The binder covered a patch of strands and adjoining loops on the biotin carboxyl carrier protein of Saccharopolyspora acetyl-CoA carboxylase. It was a nanobody of 118 residues, numbered here sequentially along the chain, as is the target. All structures and binding outcomes below were computed, and none was measured.

Target sequence: MDAQMPGVFYRRPSPEANPFIEPGSVVRPGQTLGLIEVMKTFNEVKADRVCRVSKILLDDGDEVDVGQTMFEVDEP

Starting binder: EVQLVESGGGLVQPGGSLRLSCTASGMVFDIGVIGWYRQAPGNQRELAATIIAWGRTEYADSVKGRFTISRDKNTVYLQMNSLKPEDTAVYYCHLRKKFGSSPPDEYWGQGTQVTVSS

This is the structural model for those sequences.
């Protein structure tokens, strides 16, 4: 699952919160997986299908480029 | 409801220091940009400093090296050092939450007066 925009990636809504998902999570269409911040605007990264997230390749504060893989996914 | 409450303003001599605090009630500070704006008499309100929950900061050129913004959960601080008479203003805490194409939510405190005078 690849980034649709460049920016700064976050796994959670704040440093004190739990991550939106963990490796092994089964997600549904519209479920928030992470955030990409662009110039202080926060954009939700949402699943577009049912899948299992096998790996999360980025951490809070990592820069991400368009097309960069953020999550490895497989069949649930 | 989110309410922003500022404290720590006062009268100080040039070269002095003050520490402002802003506490958000009704929420834990999470997604958003908290900032300090200031307004001197007869001037437009201007940005002084911002911080996001993850700690990234930005400063107006007029305060760089003298002011430090920091965060502790749902409290944001502005440490003001080497104060000058031109720093005299009402300082307002501001929270802006902007998600994608949605209109931003903005919240303002009532302000705290900072006066730098001989």
């Amino acid at each position: 699952m690849d980034a649709q925009m460049p920016g700064v990636f976050y796994r959670r809504p704040s440093p004190e919160a739990n991550p939106f998902i963990e490796p092994g999570s089964v997600v549904r269409p519209g479920q928030t997986l992470g955030l990409i911040e662009v110039m202080k605007t926060f954009n939700e990264v949402k699943a577009d299908r049912v899948c299992r997230v096998s790996k999360i390749l980025l951490d809070d504060g990592d820069e991400v480029d368009v097309g960069q893989t953020m999550f490895e996914v497989d069949e649930p | 409801e989110v309410q922003l409450v500022e404290s720590g303003g006062g009268l100080v001599q040039p070269g002095g220091s003050l520490r402002l605090s802003c506490t958000a009630s009704g929420m834990v500070f999470d997604i958003g940009v908290i900032g300090w704006y200031r307004q001197a008499p007869g001037n437009q309100r201007e940005l002084a400093a911002t911080i996001i929950a993850w700690g990234r900061t930005e400063y107006a050129d007029s305060v760089k090296g003298r002011f430090t913004i920091s965060r502790d959960k749902n409290t944001v601080y502005l440490q003001m050092n080497s104060l000058k008479p031109e720093d005299t203003a009402v300082y307002y805490c501001h929270l802006r939450k902007k998600f994608g194409s949605s209109p931003p939510d903005e919240y303002w405190g009532q302000g705290t007066q900072v006066t730098v005078s001989s």

On the target, the patch comprised Tyr10, the loop from Arg12 to Glu16, the stretch from Leu35 to Glu44, and Asp60. In each round, the swapped residues belonged to the binder and the residues they touched to the target.

## Round 1: CDR1 and CDR2

The first swaps were Asp30 to Ser, Ile31 to Ser and Ala53 to Tyr. Ile31 had lain against Pro13, Leu35 and Phe42, with a backbone hydrogen bond to Pro13; the other two only grazed the loop around Ser14. Carrying these swaps, the binder was predicted to be much weaker than the starting design. No reliable pose emerged. Serine may have left the hydrophobic patch uncovered, or tyrosine may have crowded the interface.

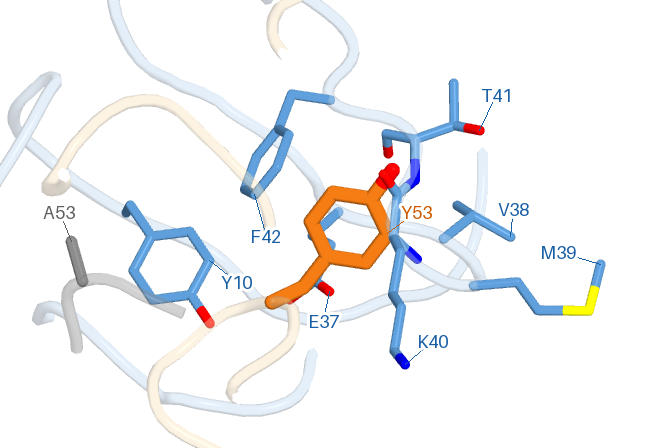
Ala53 to Tyr, overlaid on the earlier pose near target Tyr10, Glu37 and Phe42, with the old side chain gray, the new one orange and target residues blue. Here and below, any dashes link polar atoms that lie close in one sampled model; the text follows the consensus of the predictions, so the two can differ.

## Round 2: CDR1 and CDR3

The swaps were Ile31 to Tyr, Phe99 to Leu and Ser101 to Asp. Ile31 had covered Pro13, Leu35 and Phe42, Phe99 had leaned on Phe42, and Ser101 had no steady partner. Predicted affinity rose sharply, and all three were carried forward. Tyr31 kept the backbone bond and the packing against Leu35 and Phe42, Leu99 reached Glu44 as well as Phe42, and Asp101 remained free. An aromatic ring and a smaller neighbour may have fitted better around Phe42.

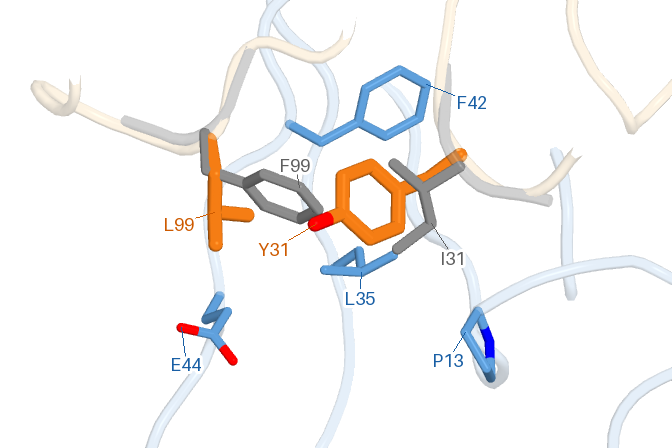
Ile31 to Tyr and Phe99 to Leu, with target Pro13, Leu35, Phe42 and Glu44.

## Round 3: positions 30, 31 and 100

Asp30 to Asn came with Tyr31 to Thr and Gly100 to Arg. Asp30 had been peripheral, Tyr31 had covered Leu35 and Phe42, and Gly100 had bonded backbone to backbone with Phe42. When assessed, the variant fell far below the best design so far in predicted binding. Its placement was uncertain; threonine may have been too small for the patch.

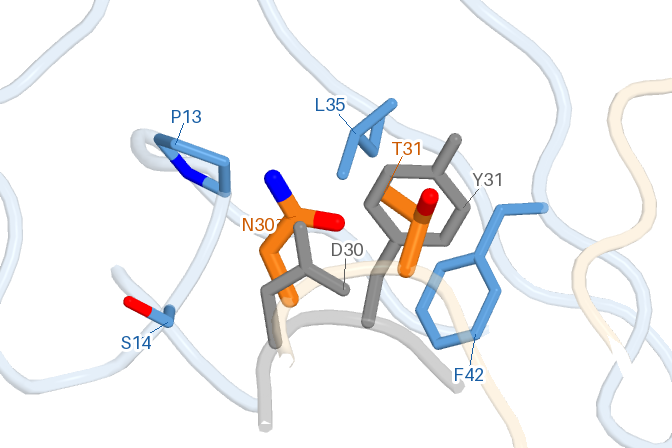
Tyr31 to Thr and Asp30 to Asn, with target Pro13, Ser14, Leu35 and Phe42.

## Round 4: two phenylalanines

The swaps were Val33 to Phe and Ile52 to Phe. Val33 had rested on Lys40, while Ile52 skimmed Tyr10 and Glu37. With both rings, the binder was expected to be weaker. Phe33 kept Lys40, Phe52 met Tyr10, and both reached the target's Phe42, which lost contact with the binder's Trp54. The added bulk seemed to displace existing packing.

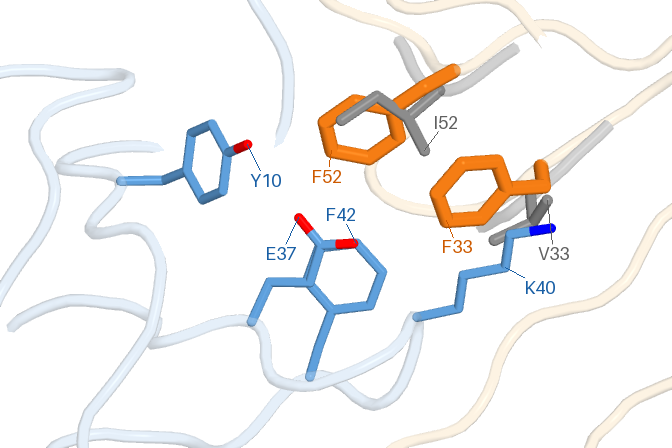
Ile52 to Phe and Val33 to Phe, with target Tyr10, Glu37, Lys40 and Phe42.

## Round 5: adjacent CDR3 residues

Leu99 to Gln was paired with Gly100 to Glu. Leu99 had touched Phe42 and Glu44, and Gly100 had bonded to the Phe42 backbone. Predicted affinity went down. Gln99 found no steady partner, Glu100 merely brushed Glu44 and Lys46, and the binder's residues 98 and 100 both lost their backbone bonds to Phe42. Despite new contacts from the binder's Tyr31 and Ile52, CDR3 had apparently loosened from the strand.

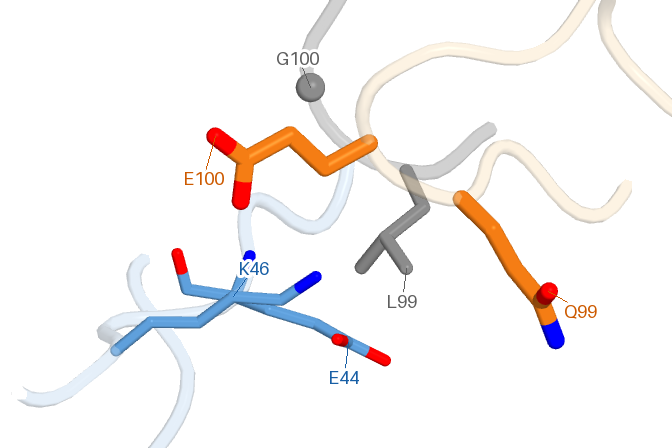
Gly100 to Glu and Leu99 to Gln, with the old binder overlaid on the new pose beside target Glu44 and Lys46.

## Round 6: charged side chains

The swaps were Arg56 to Lys, Glu58 to Asp and Gly100 to Glu. Arg56 had bound Glu37 and Tyr10, Glu58 had paired with Lys40, and Gly100 with the Phe42 backbone. This variant was computed to underperform the best design so far by a wide margin. Both salt bridges survived, but the Tyr10 hydrogen bond vanished, and Glu100 lay against Asn43 without bonding to Phe42. Preserving the charges was evidently insufficient.

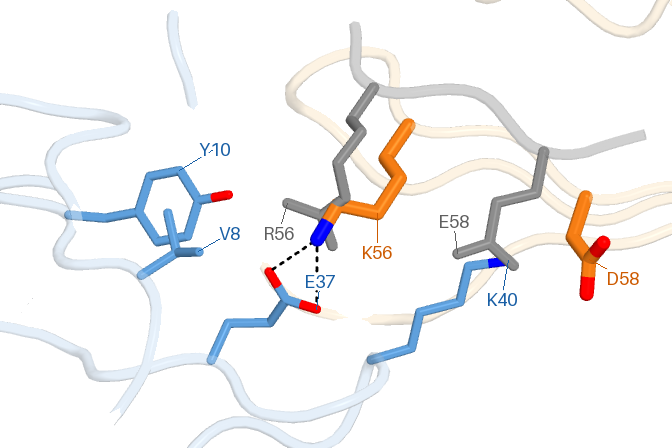
Arg56 to Lys and Glu58 to Asp, with target Val8, Tyr10, Glu37 and Lys40.

## Round 7: positions 50, 56 and 99

Thr50 to Ile joined Arg56 to Lys and Leu99 to Phe. Thr50 had hydrogen-bonded to Lys40 in the starting pose, Arg56 had engaged Tyr10 and Glu37, and Leu99 had touched Phe42 and Glu44. Carrying these, the binder was predicted to be far weaker. No dependable pose was found, leaving the cause open, although isoleucine lacks threonine's hydrogen-bonding hydroxyl.

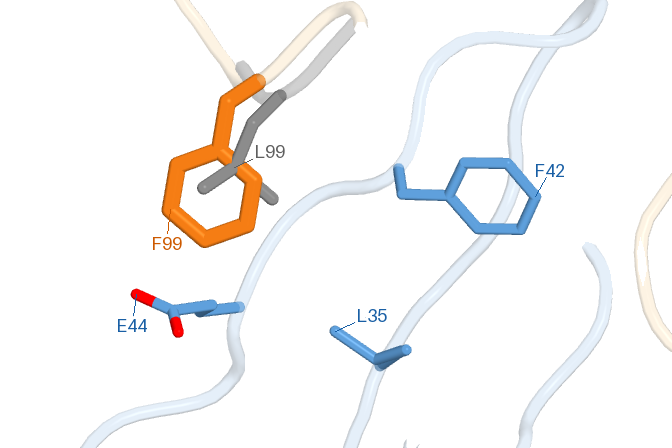
Leu99 to Phe, with target Leu35, Phe42 and Glu44.

## Round 8: positions 33, 54 and 98

The swaps were Val33 to Ala, Trp54 to Lys and Lys98 to Arg. Trp54 had spread across Tyr10, Arg12 through Pro15, Phe42 and Asp60; Val33 had touched Lys40, and Lys98 had held Thr41 and the Phe42 backbone. Predicted affinity fell steeply, and the binder could not be placed with confidence. Losing the indole was the likeliest cause, since lysine offers no comparable flat surface.

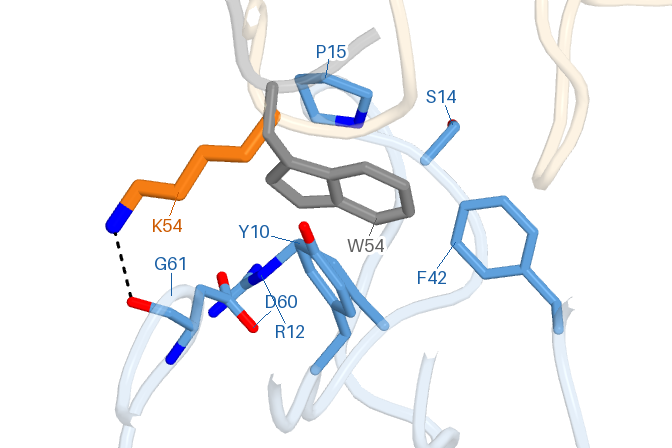
Trp54 to Lys, with target Tyr10, Arg12, Pro15, Phe42 and Asp60.

## Round 9: positions 96 and 100

Arg96 to Tyr accompanied Gly100 to Asn. Arg96 had no steady contact, and Gly100 had offered only its backbone to Phe42. On assessment, the variant outperformed the best design so far in predicted binding, and both swaps were kept. Asn100 retained the backbone bond and added packing and hydrogen bonds to Glu44, including its backbone. Tyr96 settled against Lys40, which lost its salt bridge to the binder's Glu58. A short, neutral amide plausibly suited the acidic strand edge, though Tyr96 may have contributed.

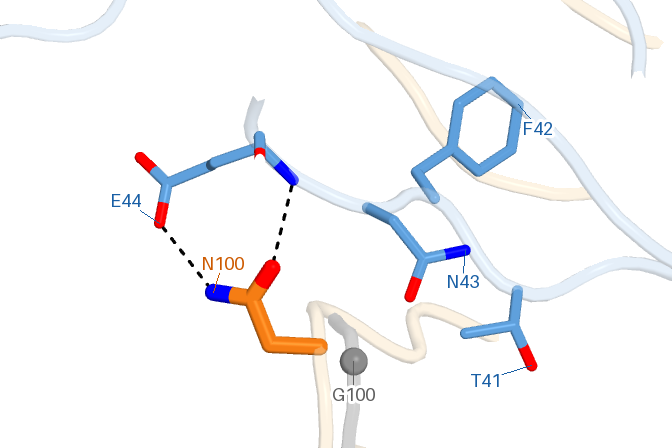
Gly100 to Asn, with target Thr41, Phe42, Asn43 and Glu44.

## Round 10: aliphatic side chains

The swaps were Ile52 to Val, Lys98 to Leu and Asn100 to Val. Ile52 had skimmed Tyr10 and Glu37, Lys98 had held Thr41 and Phe42, and Asn100 had bonded to Phe42 and Glu44. So altered, the binder was expected to be much weaker, and it had no credible pose. Valine's inability to replace the amide's hydrogen bonds may explain part of this.

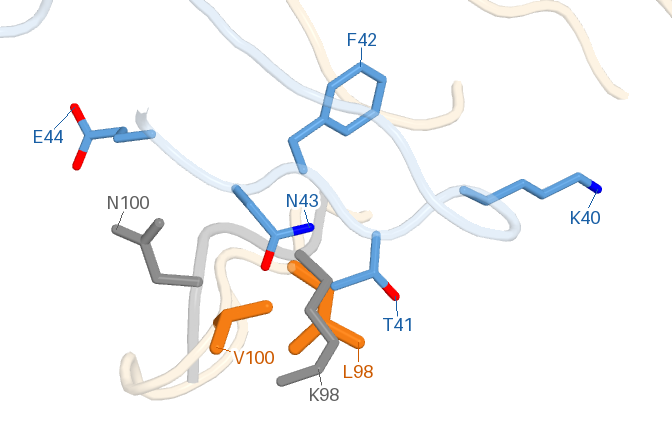
Asn100 to Val and Lys98 to Leu, with target Lys40 through Glu44.

## Round 11: positions 29, 31 and 99

Phe29 to Arg came with Tyr31 to Ile and Leu99 to Phe. Phe29 had grazed Ser14, Tyr31 had engaged Pro13, Leu35 and Phe42, and Leu99 had touched Phe42 and Glu44. Predicted affinity dropped greatly. Arg29 stayed marginal, Ile31 lost steady contact, Phe99 kept only Phe42, and the binder's Trp54 left Pro13 and Phe42. Because isoleucine made contact in other designs, Arg29 may have disturbed the shape of CDR1.

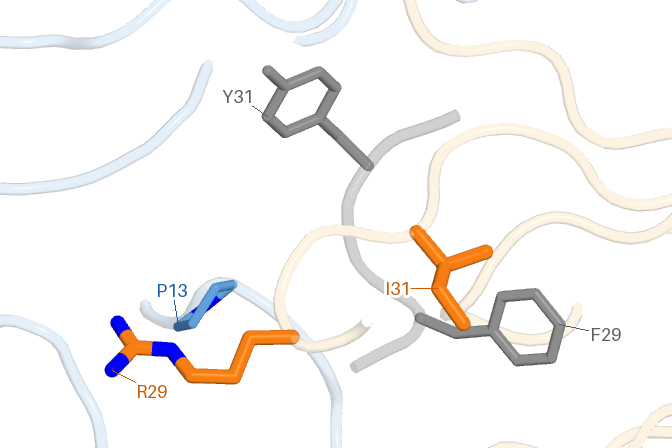
Tyr31 to Ile and Phe29 to Arg, with the old binder overlaid on the new pose beside target Pro13.

## Round 12: positions 30, 32 and 98

The swaps were Asp30 to Asn, Gly32 to Asp and Lys98 to Ser. Asp30 had brushed Pro13 and Ser14, Gly32 had brushed Phe42, and Lys98 had held Thr41 and Phe42. The variant was computed to bind far less well than the best design so far. Ser98 kept its contacts and added a hydrogen bond to Thr41, and Asn30 met Pro13, so local contacts explained little. Asp32 found no partner, while the binder's Trp54, Arg71 and Tyr96 lost Asp60, Glu16 and Lys40, respectively, suggesting a wider shift.

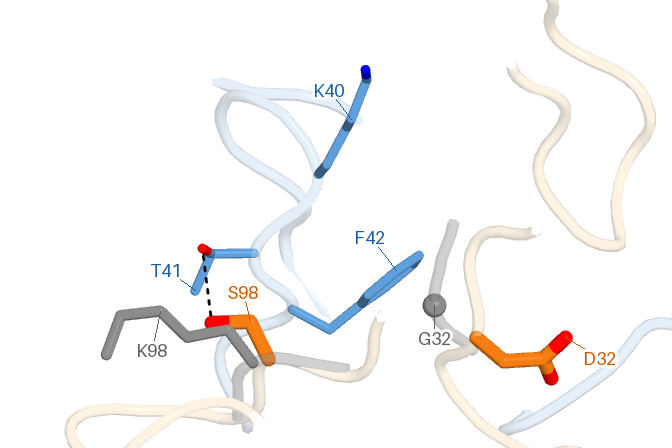
Lys98 to Ser and Gly32 to Asp, with target Lys40, Thr41 and Phe42.

## Round 13: polar side chains

Ile52 to Thr joined Tyr96 to Ser and Leu99 to Gln. Ile52 had skimmed Tyr10 and Glu37, Tyr96 had rested on Lys40, and Leu99 on Phe42 and Glu44. Carrying these, the binder was predicted to be much weaker. Thr52 reached Phe42, but Ser96 lost contact and Gln99 only grazed Glu44. As in round 5, the binder's Lys98 lost its backbone bond, suggesting that a nonpolar residue 99 steadied the strand pairing.

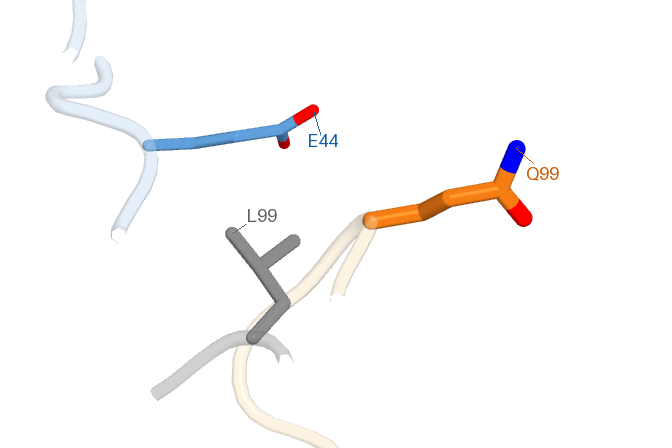
Leu99 to Gln, with the old binder overlaid on the new pose beside target Glu44.

## Round 14: positions 31, 53 and 100

The swaps were Tyr31 to Ile, Ala53 to Gly and Asn100 to Gly. Tyr31 had covered Leu35 and Phe42, Ala53 had touched Pro15, and Asn100 had gripped Phe42 and Glu44. Predicted affinity went down sharply. Ile31 still packed well and Gly53 skimmed Tyr10 and Phe42, but Gly100 kept only its backbone bond. Losing Glu44 was a plausible cost, though CDR2 also rearranged.

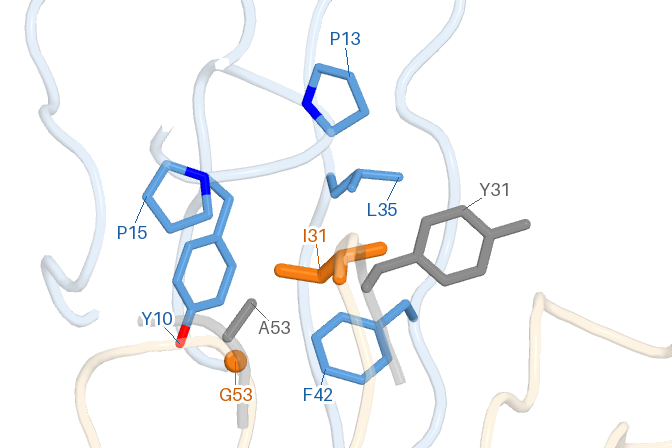
Tyr31 to Ile and Ala53 to Gly, with target Tyr10, Pro13, Pro15, Leu35 and Phe42.

## Round 15: positions 53, 97 and 102

Ala53 to Gly came with Lys97 to Arg and Ser102 to Glu. Only Ala53 had a steady contact, with Pro15. When assessed, the variant surpassed the best design so far in predicted binding, and all three swaps were retained. Gly53 barely met Tyr10 and Phe42, and the other two stayed free. However, the binder's Ile52 gained a backbone bond to Tyr10 and packing against Glu37 and Lys40, while its Trp54, Arg56 and Arg71 released Phe42, Tyr10 and Glu16, respectively. Glycine may have let CDR2 reseat, which would place round 14's loss with the other swaps there.

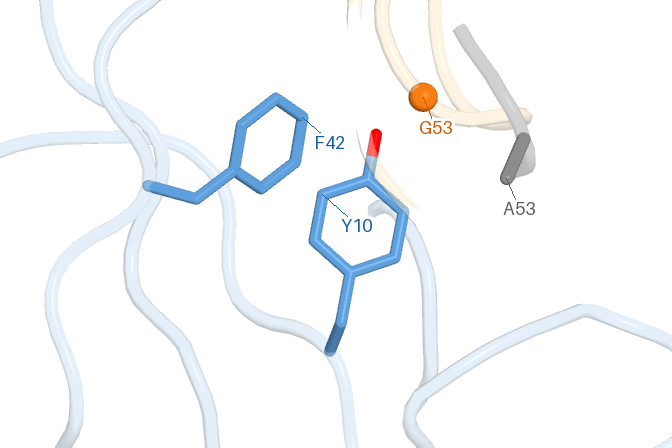
Ala53 to Gly, with the old binder overlaid on the new pose beside target Tyr10 and Phe42.

## Round 16: positions 31, 56 and 98

The swaps were Tyr31 to Gly, Arg56 to Ser and Lys98 to His. Tyr31 had covered Leu35 and Phe42, Arg56 had paired with Glu37, and Lys98 had held Thr41 and Phe42. With these, the binder was expected to be far weaker, and no trustworthy pose resulted. Removing both a ring and a salt bridge probably left too little support.

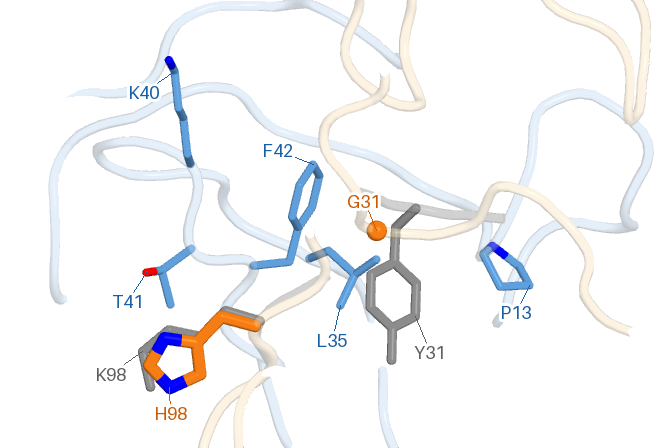
Lys98 to His and Tyr31 to Gly, overlaid on the earlier pose near target Pro13, Leu35, Thr41 and Phe42.

## Round 17: positions 33, 52 and 53

Val33 to Thr joined Ile52 to Leu and Gly53 to Leu. Val33 had touched Lys40, Ile52 had engaged Tyr10, Glu37 and Lys40, and Gly53 had skimmed Tyr10 and Phe42. Predicted affinity declined. Thr33 kept Lys40 and Leu53 reached Pro15, but Leu52 retained only Glu37, and the binder's Gly55 and Trp54 lost hydrogen bonds to Tyr10 and Asp60, respectively. Bulk at position 53 may have pushed CDR2 away.

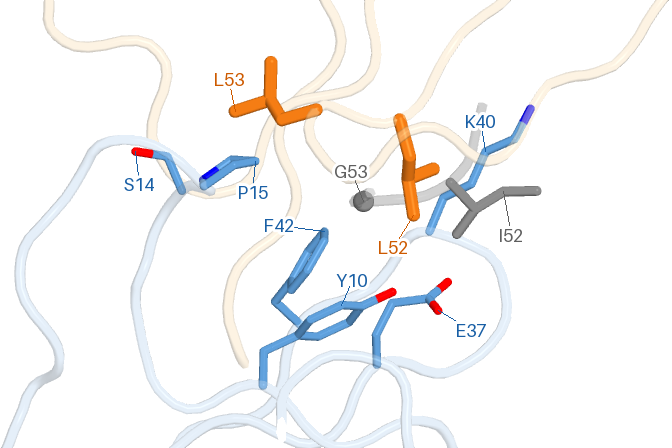
Ile52 to Leu and Gly53 to Leu, with target Tyr10, Pro15, Glu37 and Lys40.

## The design and its target

The best design overall came from round 15 and included the swaps of rounds 2 and 9. It had a confidently modelled interface and was predicted to bind far better than the start.

Final binder: EVQLVESGGGLVQPGGSLRLSCTASGMVFDYGVIGWYRQAPGNQRELAATIIGWGRTEYADSVKGRFTISRDKNTVYLQMNSLKPEDTAVYYCHLYRKLNDEPPDEYWGQGTQVTVSS

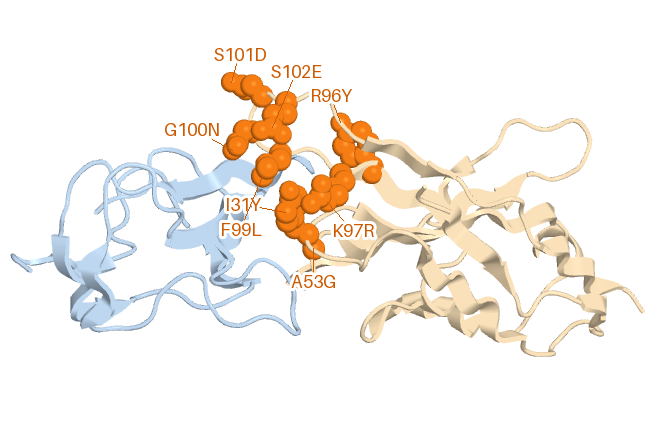
The final complex, with the target pale blue, the binder pale orange and side chains that differ from the start as orange spheres.

Because swaps came in groups, individual preferences remained inferences. The predictions favored two aromatic residues on the binder: Tyr31 over the target's Leu35 and Phe42, and Trp54 across Tyr10, the Arg12 to Pro15 loop and Asp60. In CDR3 they favored backbone pairing of Lys98 and Asn100 with the target's Phe42, with nonpolar Leu99 and the Asn100 amide against Glu44. In CDR2 they favored glycine at 53, with Ile52 and Gly55 bonding to the target's Tyr10. The binder's Arg56 and Glu58 complemented Glu37 and Lys40 in the final model, and its Val33 also rested on Lys40.

The predictions disfavored designs with small residues at binder position 31, lysine at 54, added bulk at 33, 52 or 53, glutamine or phenylalanine at 99, or a charged or purely hydrophobic side chain at 100. New contacts seldom compensated when the backbone bonds to the target's Phe42 or Tyr10 were lost.